# Antibody Fv mutations against a ricin B lectin domain protein

## The starting interface

The starting design was an antibody Fv set against a ricin B lectin domain-containing protein from Amanita thiersii Skay4041. All structures and binding outcomes described here were predicted, not measured.

Target: MSESLQSGHYFIYHGNDLVGRDRREDRSLLPKHIFNKTDDKEPQWTIEALHDGRYKLYARGSPTGVEKGHVVAFLINQARAEEWHITPIRGLKGEYEISSGSKAFWEVSEPGKHSMIKAVPSTGRPEKETIPNPRFIFKIVAVPVGHEE

Starting design: VH: EVQLQESGPSLVKPSQTLSLTCSVTGDSVASDWWSWIRKFPGNKLEYMGYIDDDGSTYYHPSLKSRISITRDTSKNQYYLQLNSVTTEDTATYYCASGSRQVWGAGTTVTVSS VL: DIVLTQSPATLSVTPGDSVSLSCRASQSIKWSLHWYQQKSHESPRLLIKYTLLTASGIPSRFSGSGSGTDFTLSINSVETEDFGMYFCQQVKTSNRTFGGGTKLEIK

Here is the predicted structure of the unmutated complex.
Amino acid sequence: MSESLQSGHYFIYHGNDLVGRDRREDRSLLPKHIFNKTDDKEPQWTIEALHDGRYKLYARGSPTGVEKGHVVAFLINQARAEEWHITPIRGLKGEYEISSGSKAFWEVSEPGKHSMIKAVPSTGRPEKETIPNPRFIFKIVAVPVGHEE
Amino acid sequence: EVQLQESGPSLVKPSQTLSLTCSVTGDSVASDWWSWIRKFPGNKLEYMGYIDDDGSTYYHPSLKSRISITRDTSKNQYYLQLNSVTTEDTATYYCASGSRQVWGAGTTVTVSS
Amino acid sequence: DIVLTQSPATLSVTPGDSVSLSCRASQSIKWSLHWYQQKSHESPRLLIKYTLLTASGIPSRFSGSGSGTDFTLSINSVETEDFGMYFCQQVKTSNRTFGGGTKLEIK
């Protein structure tokens, strides 16, 4: 039973690699990249479920969106953030595609490596296949009660 | 976490029906798809078929005339029946969850007179 | 029917070695390939799903690669607990065919 996500705190993975902001970031207020295999050992996400079935995804309190083909967290100018679709993958419990409508899909371009998460316009999925390329599949796991904050 | 346990006879005579039960805990049989797989002597694995969350089934073509997979959602169990067995059906039989690919411990069935 | 050919049939290594196990499909299955480990007296354990996605609880030394017809399971720095049988499985069609397996054994 692949259910819609409730608002709360989560870890996001690609396979077993954690996805999130790096601990090592410059001290500017410019947008911060989201990485596969981040160097943060506990990159907690805040997910806010919206009434229309879309979601806001916050990395360290900063809402995420797209800049120059990459998923980023906006420290300022937060109106640029996306309201994401989190689409369950049929037959894969806890696994999702993350996208902004039909035009910006989260992609791990270098699986198993520290790399920036891209926001690409298409998964390349043939219309008859239900499983996207695994580069577009993310596992979203609730943080156990008592780890929030 | 889902757990699966196979049960049934360890010895079946040729021409009889092999009947196995998979007992599931930690997940609802109605909420996933569920498989039977067997491993022959010599380490050859054969996917036998599945029952889907809506009760529909798929069976391997080589078994289709003899196999039945059913479920009882109130008992949280699903079942394998294999009719008209021969010694070539001697194998270790596994049940497995579909979405998680968690396998039971397996049960060895010998078909012998 | 899609046939999966695993090679080598047996791979003898010393702990600490890095190894690659091959699975070749008779026709394209794109990324629809799973890898399993089966140790003596145990049931199969899922290692990798859909070519690239490491299953929960699997050590990071295991990784998968490939697409189409050629697939590889890589084990970086083999540990003594890794010895056993490895199977690939295609999951593009409902037949969900397994390969013949590779035995990883201590040299």

Residues marked HC (heavy chain) or LC (light chain) belong to the binder, and all others to the target. Numbering is sequential along each chain.

HC D27, S31, D32 and S99 gathered around K93. LC W31, Y50, L52 and L53 covered a largely nonpolar patch around P134, flanked by salt bridges from LC K30 to E129 and LC K49 to E95. Each mutant was built on and compared with the template, the best design up to that point.

## CDR-H3, CDR-L2 and their surroundings

The first mutant changed G to N at HC position 98 and Y to I at LC position 50. The glycine had no steady target contact, while the tyrosine lay against L92, I131 and P134. This mutant was expected to be a much stronger binder and became the template. LC I50 kept all three neighbours, HC N98 grazed G91, and LC W31 lost a hydrogen bond to the P132 backbone. A compact aliphatic side chain may suit the nonpolar patch, though this comparison could not separate the mutations.

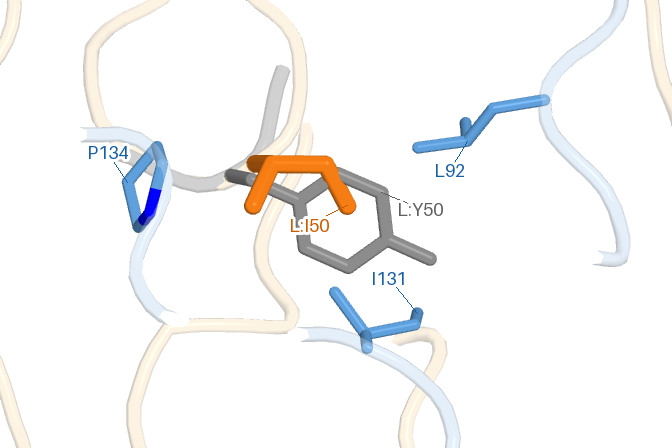
Y to I at LC position 50 beside L92, I131 and P134, with the old side chain gray, the new one orange and target residues blue. Only one of the repeated predictions is pictured each time, with dashes for its possible hydrogen bonds; the discussion ignores those that don't recur across predictions.

Next came S to I at HC position 31 and K to Y at LC position 49, replacing a backbone hydrogen-bond partner of K93 and the salt-bridge partner of E95. Predicted binding was about the same, so the template stayed. HC I31 only brushed K93, and LC S56 lost its hydrogen bond to K139. LC Y49 hydrogen-bonded to E95, perhaps standing in for the charge pair.

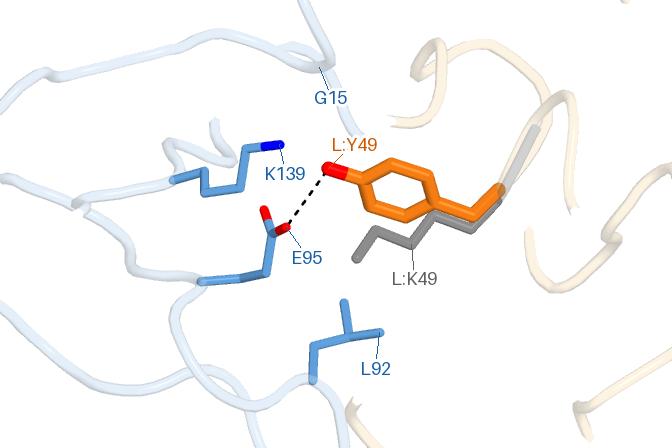
K to Y at LC position 49, with G15, L92, E95 and K139.

S to A at HC position 99, which touched K93, was paired with I to F at LC position 50, on the nonpolar patch. The pair was expected to give a far weaker binder and was dropped. Both new residues kept the old contacts, which left the decline unexplained.

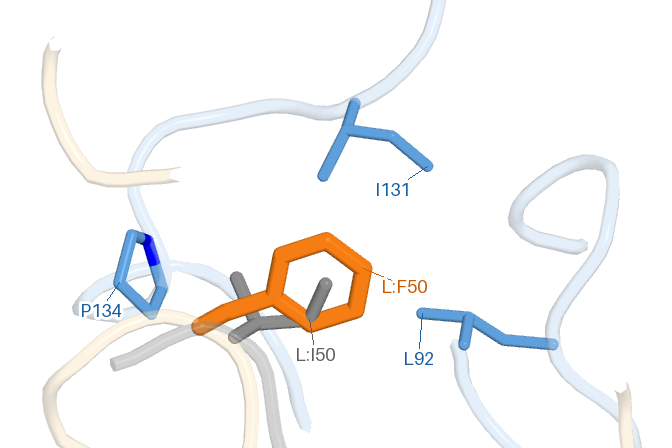
I to F at LC position 50, with L92, I131 and P134.

Another mutant carried Y to A at HC position 58 and R to E at HC position 100. The tyrosine had no steady contact, and the arginine sat near the like-charged K93. Expected to be a stronger binder, it became the template. Neither new residue held a steady contact, but HC D52 gained a salt bridge to R90, HC W33 met G91, and HC D32 met K93 as HC S99 left it. Relief of charge repulsion was a plausible cause, although neither mutation was tested alone.

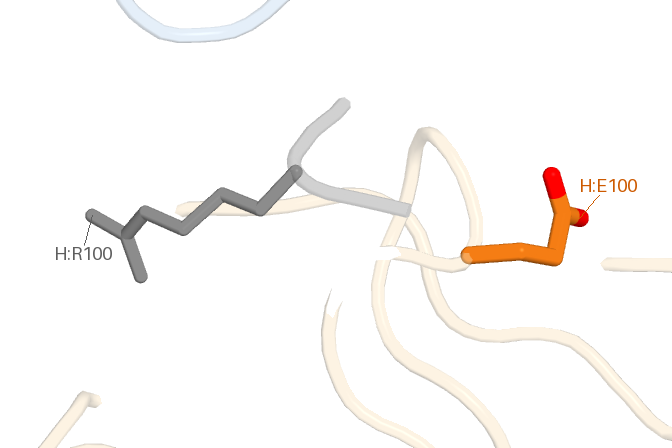
R to E at HC position 100, with the old binder laid onto the new pose and no target residue near enough to draw.

A reversion, N to G at HC position 98, removed a side chain that by then rested on G91 and hydrogen-bonded to its backbone. The prediction was a much weaker binder, and the asparagine was kept. Glycine made no steady contact, and HC S31 and D32 lost interactions with K93, as did HC W33 with R90. A small polar side chain here probably helped seat the heavy chain.

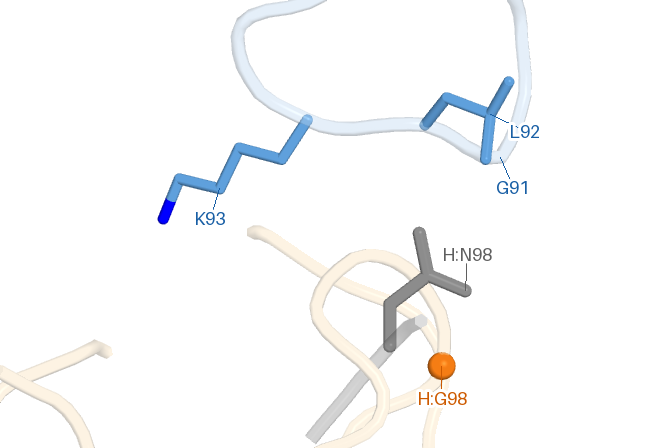
N to G at HC position 98, with G91, L92 and K93.

The reversion of I to Y at LC position 50 again altered the residue facing L92, I131 and P134. This mutant was expected to be a weaker binder, so isoleucine stayed. Tyrosine touched the same three residues. Together with the phenylalanine mutant, this suggested that an aromatic ring fitted the site less well than a branched aliphatic group.

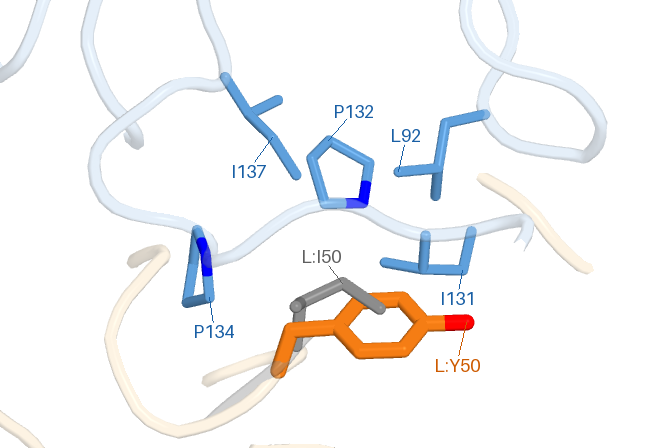
I to Y at LC position 50, with L92, I131, P132, P134 and I137.

## Around K93 and the prolines

D to Q at HC position 27 accompanied L to Y at LC position 52. The aspartate had formed a salt bridge with K93, and the leucine had rested on P111 and P134. A weaker binder was predicted, and neither mutation was kept. LC Y52 added a hydrogen bond to H14, but HC Q27 scarcely reached K93, and HC S31 and D32 lost interactions with it. The looser hold on this lysine may have outweighed the new bond.

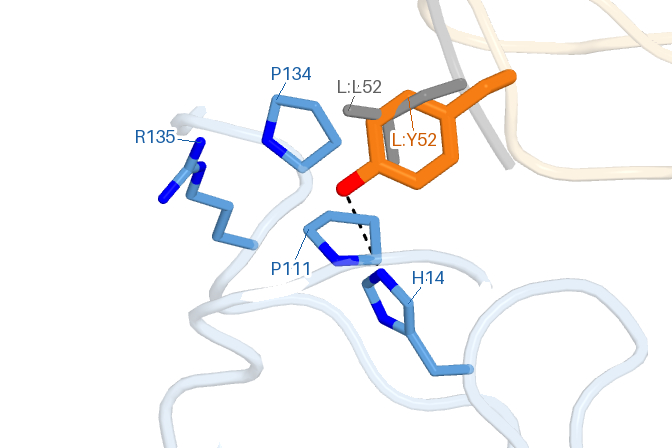
L to Y at LC position 52, with H14, P111, P134 and R135.

Two aspartates were then replaced: D to L at HC position 32, against K93, and D to Y at HC position 53, near the like-charged E3. The mutant was expected to be a far weaker binder and was discarded. HC L32 still touched K93, HC Y53 had no steady partner, and the links from HC S31 to K93 and HC W33 to R90 disappeared. Removing negative charge from loops facing two basic residues was a possible cause.

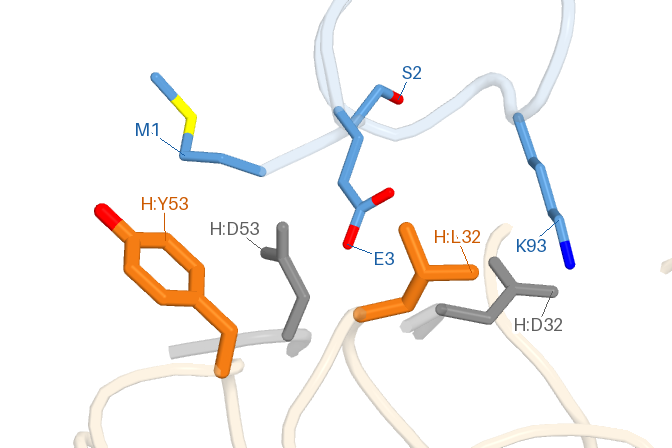
D to Y at HC position 53 and D to L at HC position 32, with M1, S2, E3 and K93.

K to N at LC position 49, the partner of E95, was combined with L to Y at LC position 52, over the two prolines. Predicted binding fell sharply, leaving the template in place. LC Y52 hydrogen-bonded to H14 and the R135 backbone, and LC W31 gained backbone partners. However, LC N49 touched L92 instead of E95, and several heavy-chain contacts were lost. Asparagine was probably too short to reach the glutamate.

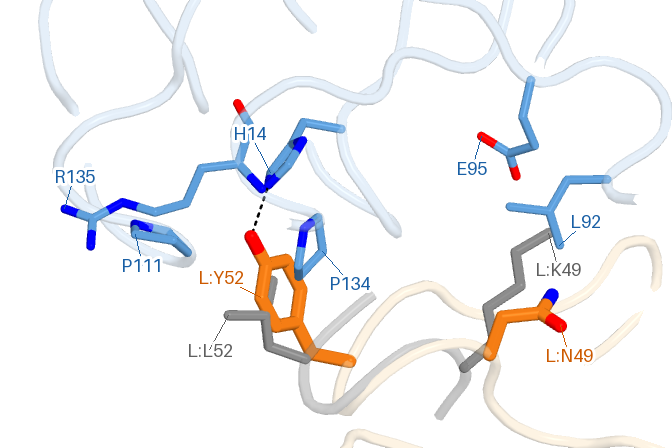
L to Y at LC position 52 and K to N at LC position 49, with H14, L92, E95, P111, P134 and R135.

## The CDR-H3 loop

N to S at HC position 98 and S to G at HC position 99 replaced the hydrogen-bond partner of G91 and a serine then lacking steady contact. The mutant was expected to be a comparable binder, and the template was retained. Both new residues skimmed G91, and HC G99 also brushed K93. The asparagine's hydrogen bond therefore seemed dispensable in this pairing.

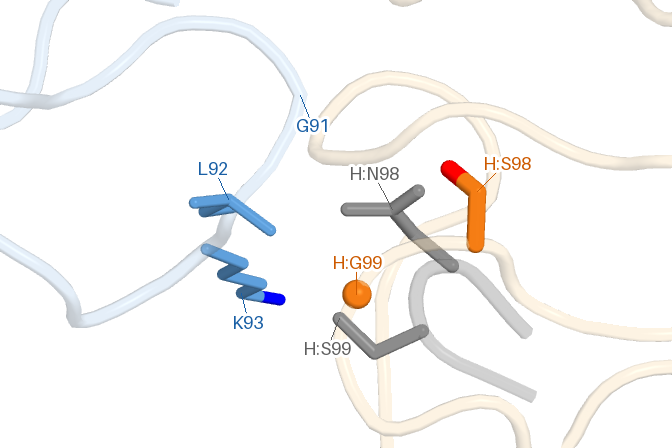
N to S at HC position 98 and S to G at HC position 99, with G91, L92 and K93.

Q to G at HC position 101 altered a residue with no steady target contact. The result was expected to be a stronger binder and took over as template. Glycine made no steady contact either, but HC S99 returned to K93. Added backbone freedom may have let the loop settle.

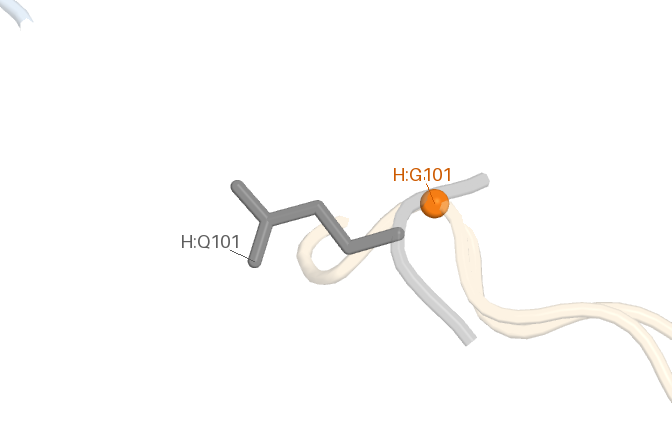
Q to G at HC position 101, with no target residue near enough to draw.

## Contacts with R90, E129 and the central patch

W to Y at HC position 33, which covered R90 and G91, was tested with K to R at LC position 92, which paired with E129. Modelling indicated a weaker binder, and the template stood. HC Y33 hydrogen-bonded to R90, LC R92 kept the salt bridge, and HC D32 left K93. These modest shifts did not clearly explain the decline.

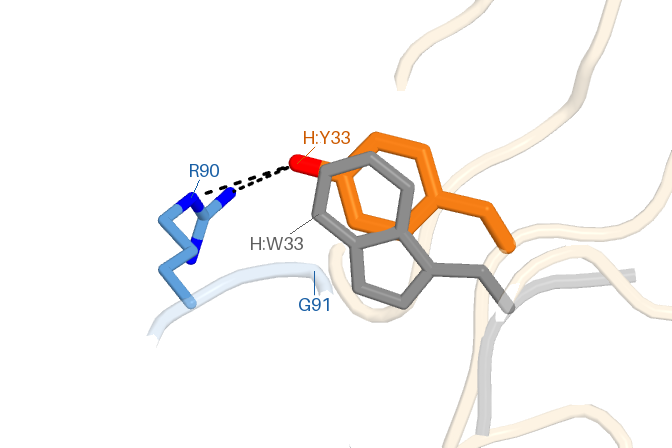
W to Y at HC position 33, with R90 and G91.

K to Y at LC position 49, opposite E95, returned with L to W at LC position 52, opposite P111 and P134. This combination was expected to be a weaker binder and was set aside. LC Y49 again hydrogen-bonded to E95, while LC W52 extended its contacts to R135. Because that tyrosine had been tolerated in another pairing, the bulky tryptophan was the likelier liability.

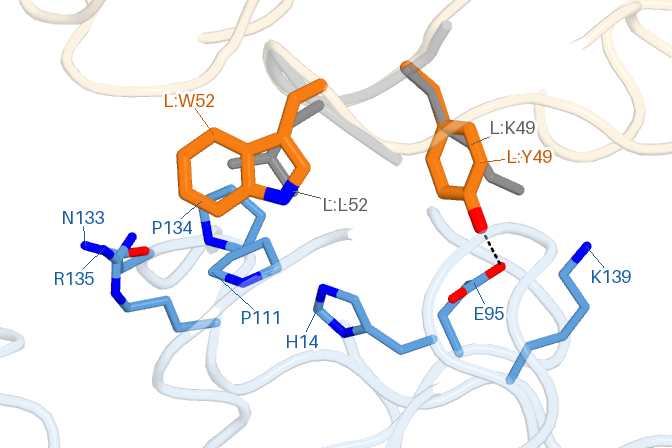
L to W at LC position 52 and K to Y at LC position 49, with H14, E95, P111, N133, P134, R135 and K139.

S to L at HC position 99 replaced a residue lying against K93. A much weaker binder was predicted, so serine remained. Leucine touched G91 and K93, and HC E100 gained a salt bridge to K93. Yet HC S31 and N98 lost their hydrogen bonds and HC D32 its K93 contact, suggesting that the larger side chain displaced its neighbours.

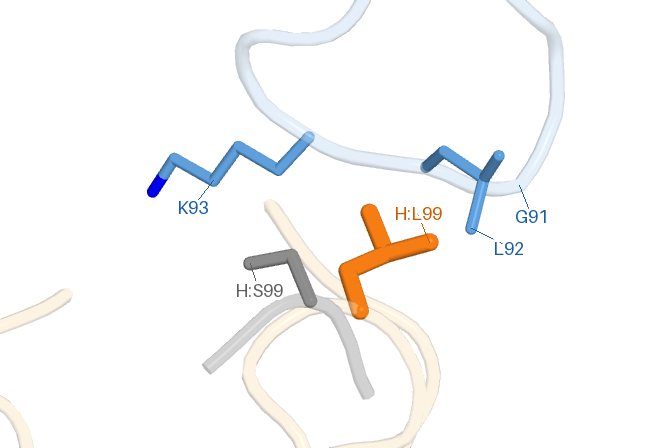
S to L at HC position 99, with G91, L92 and K93.

W to G at HC position 33, over R90 and G91, was joined by K to R at LC position 30, salt-bridged to E129. Expected binding was essentially unchanged, and the template was kept. HC G33 had no steady contact, HC D32 left K93, and HC N98 lost its hydrogen bond. LC R30 retained the salt bridge and added a hydrogen bond to the I131 backbone, possibly offsetting those losses.

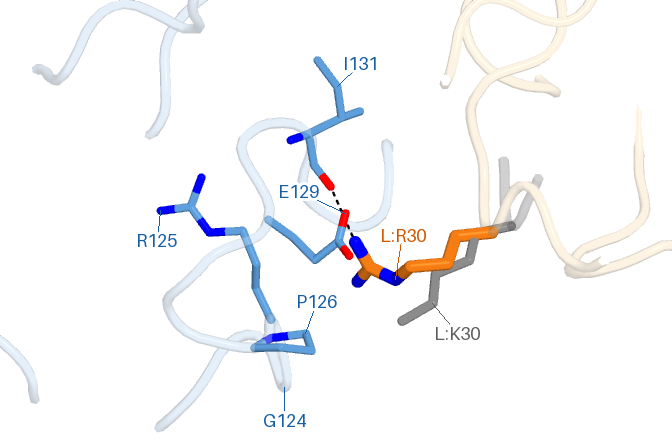
K to R at LC position 30, with G124, R125, P126, E129 and I131.

## The resulting interface

The best design carried HC A58, N98, E100 and G101 with LC I50. It had a confidently modelled interface and was expected to be a far stronger binder than the start.

Final design: VH: EVQLQESGPSLVKPSQTLSLTCSVTGDSVASDWWSWIRKFPGNKLEYMGYIDDDGSTAYHPSLKSRISITRDTSKNQYYLQLNSVTTEDTATYYCASNSEGVWGAGTTVTVSS VL: DIVLTQSPATLSVTPGDSVSLSCRASQSIKWSLHWYQQKSHESPRLLIKITLLTASGIPSRFSGSGSGTDFTLSINSVETEDFGMYFCQQVKTSNRTFGGGTKLEIK

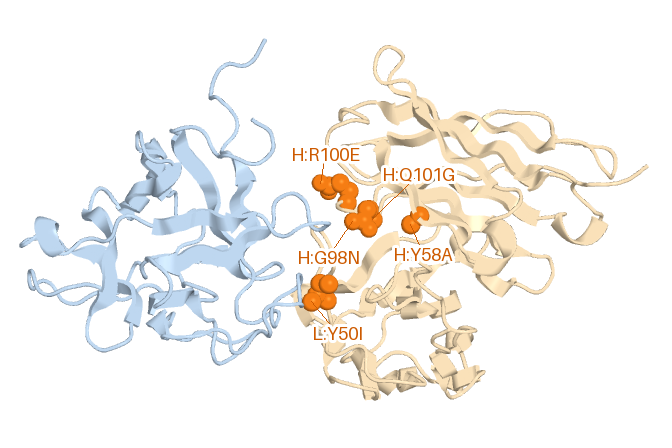
The final complex, with the target pale blue, the binder pale orange and side chains differing from the start as orange spheres.

On the heavy chain, the predictions favored acidic and small polar residues facing the R90 to K93 loop: HC D27, S31 and D32 at K93, HC D52 at R90, and HC N98 at G91. They also favored HC G101 and, less certainly, an acidic rather than basic residue at HC position 100.

On the light chain, they favored aliphatic LC I50 and L52 on the P134 patch, beside the unvaried LC W31 and L53. The preferred design kept basic LC K30 and K92 at E129, and a side chain long enough to reach E95 at LC position 49.

The changes to avoid were glycine at HC position 98, leucine at HC position 99 and aromatic rings at LC position 50. Aromatics at LC position 52 and removal of the aspartates near K93 also appeared unfavorable, although these were tested only alongside other mutations.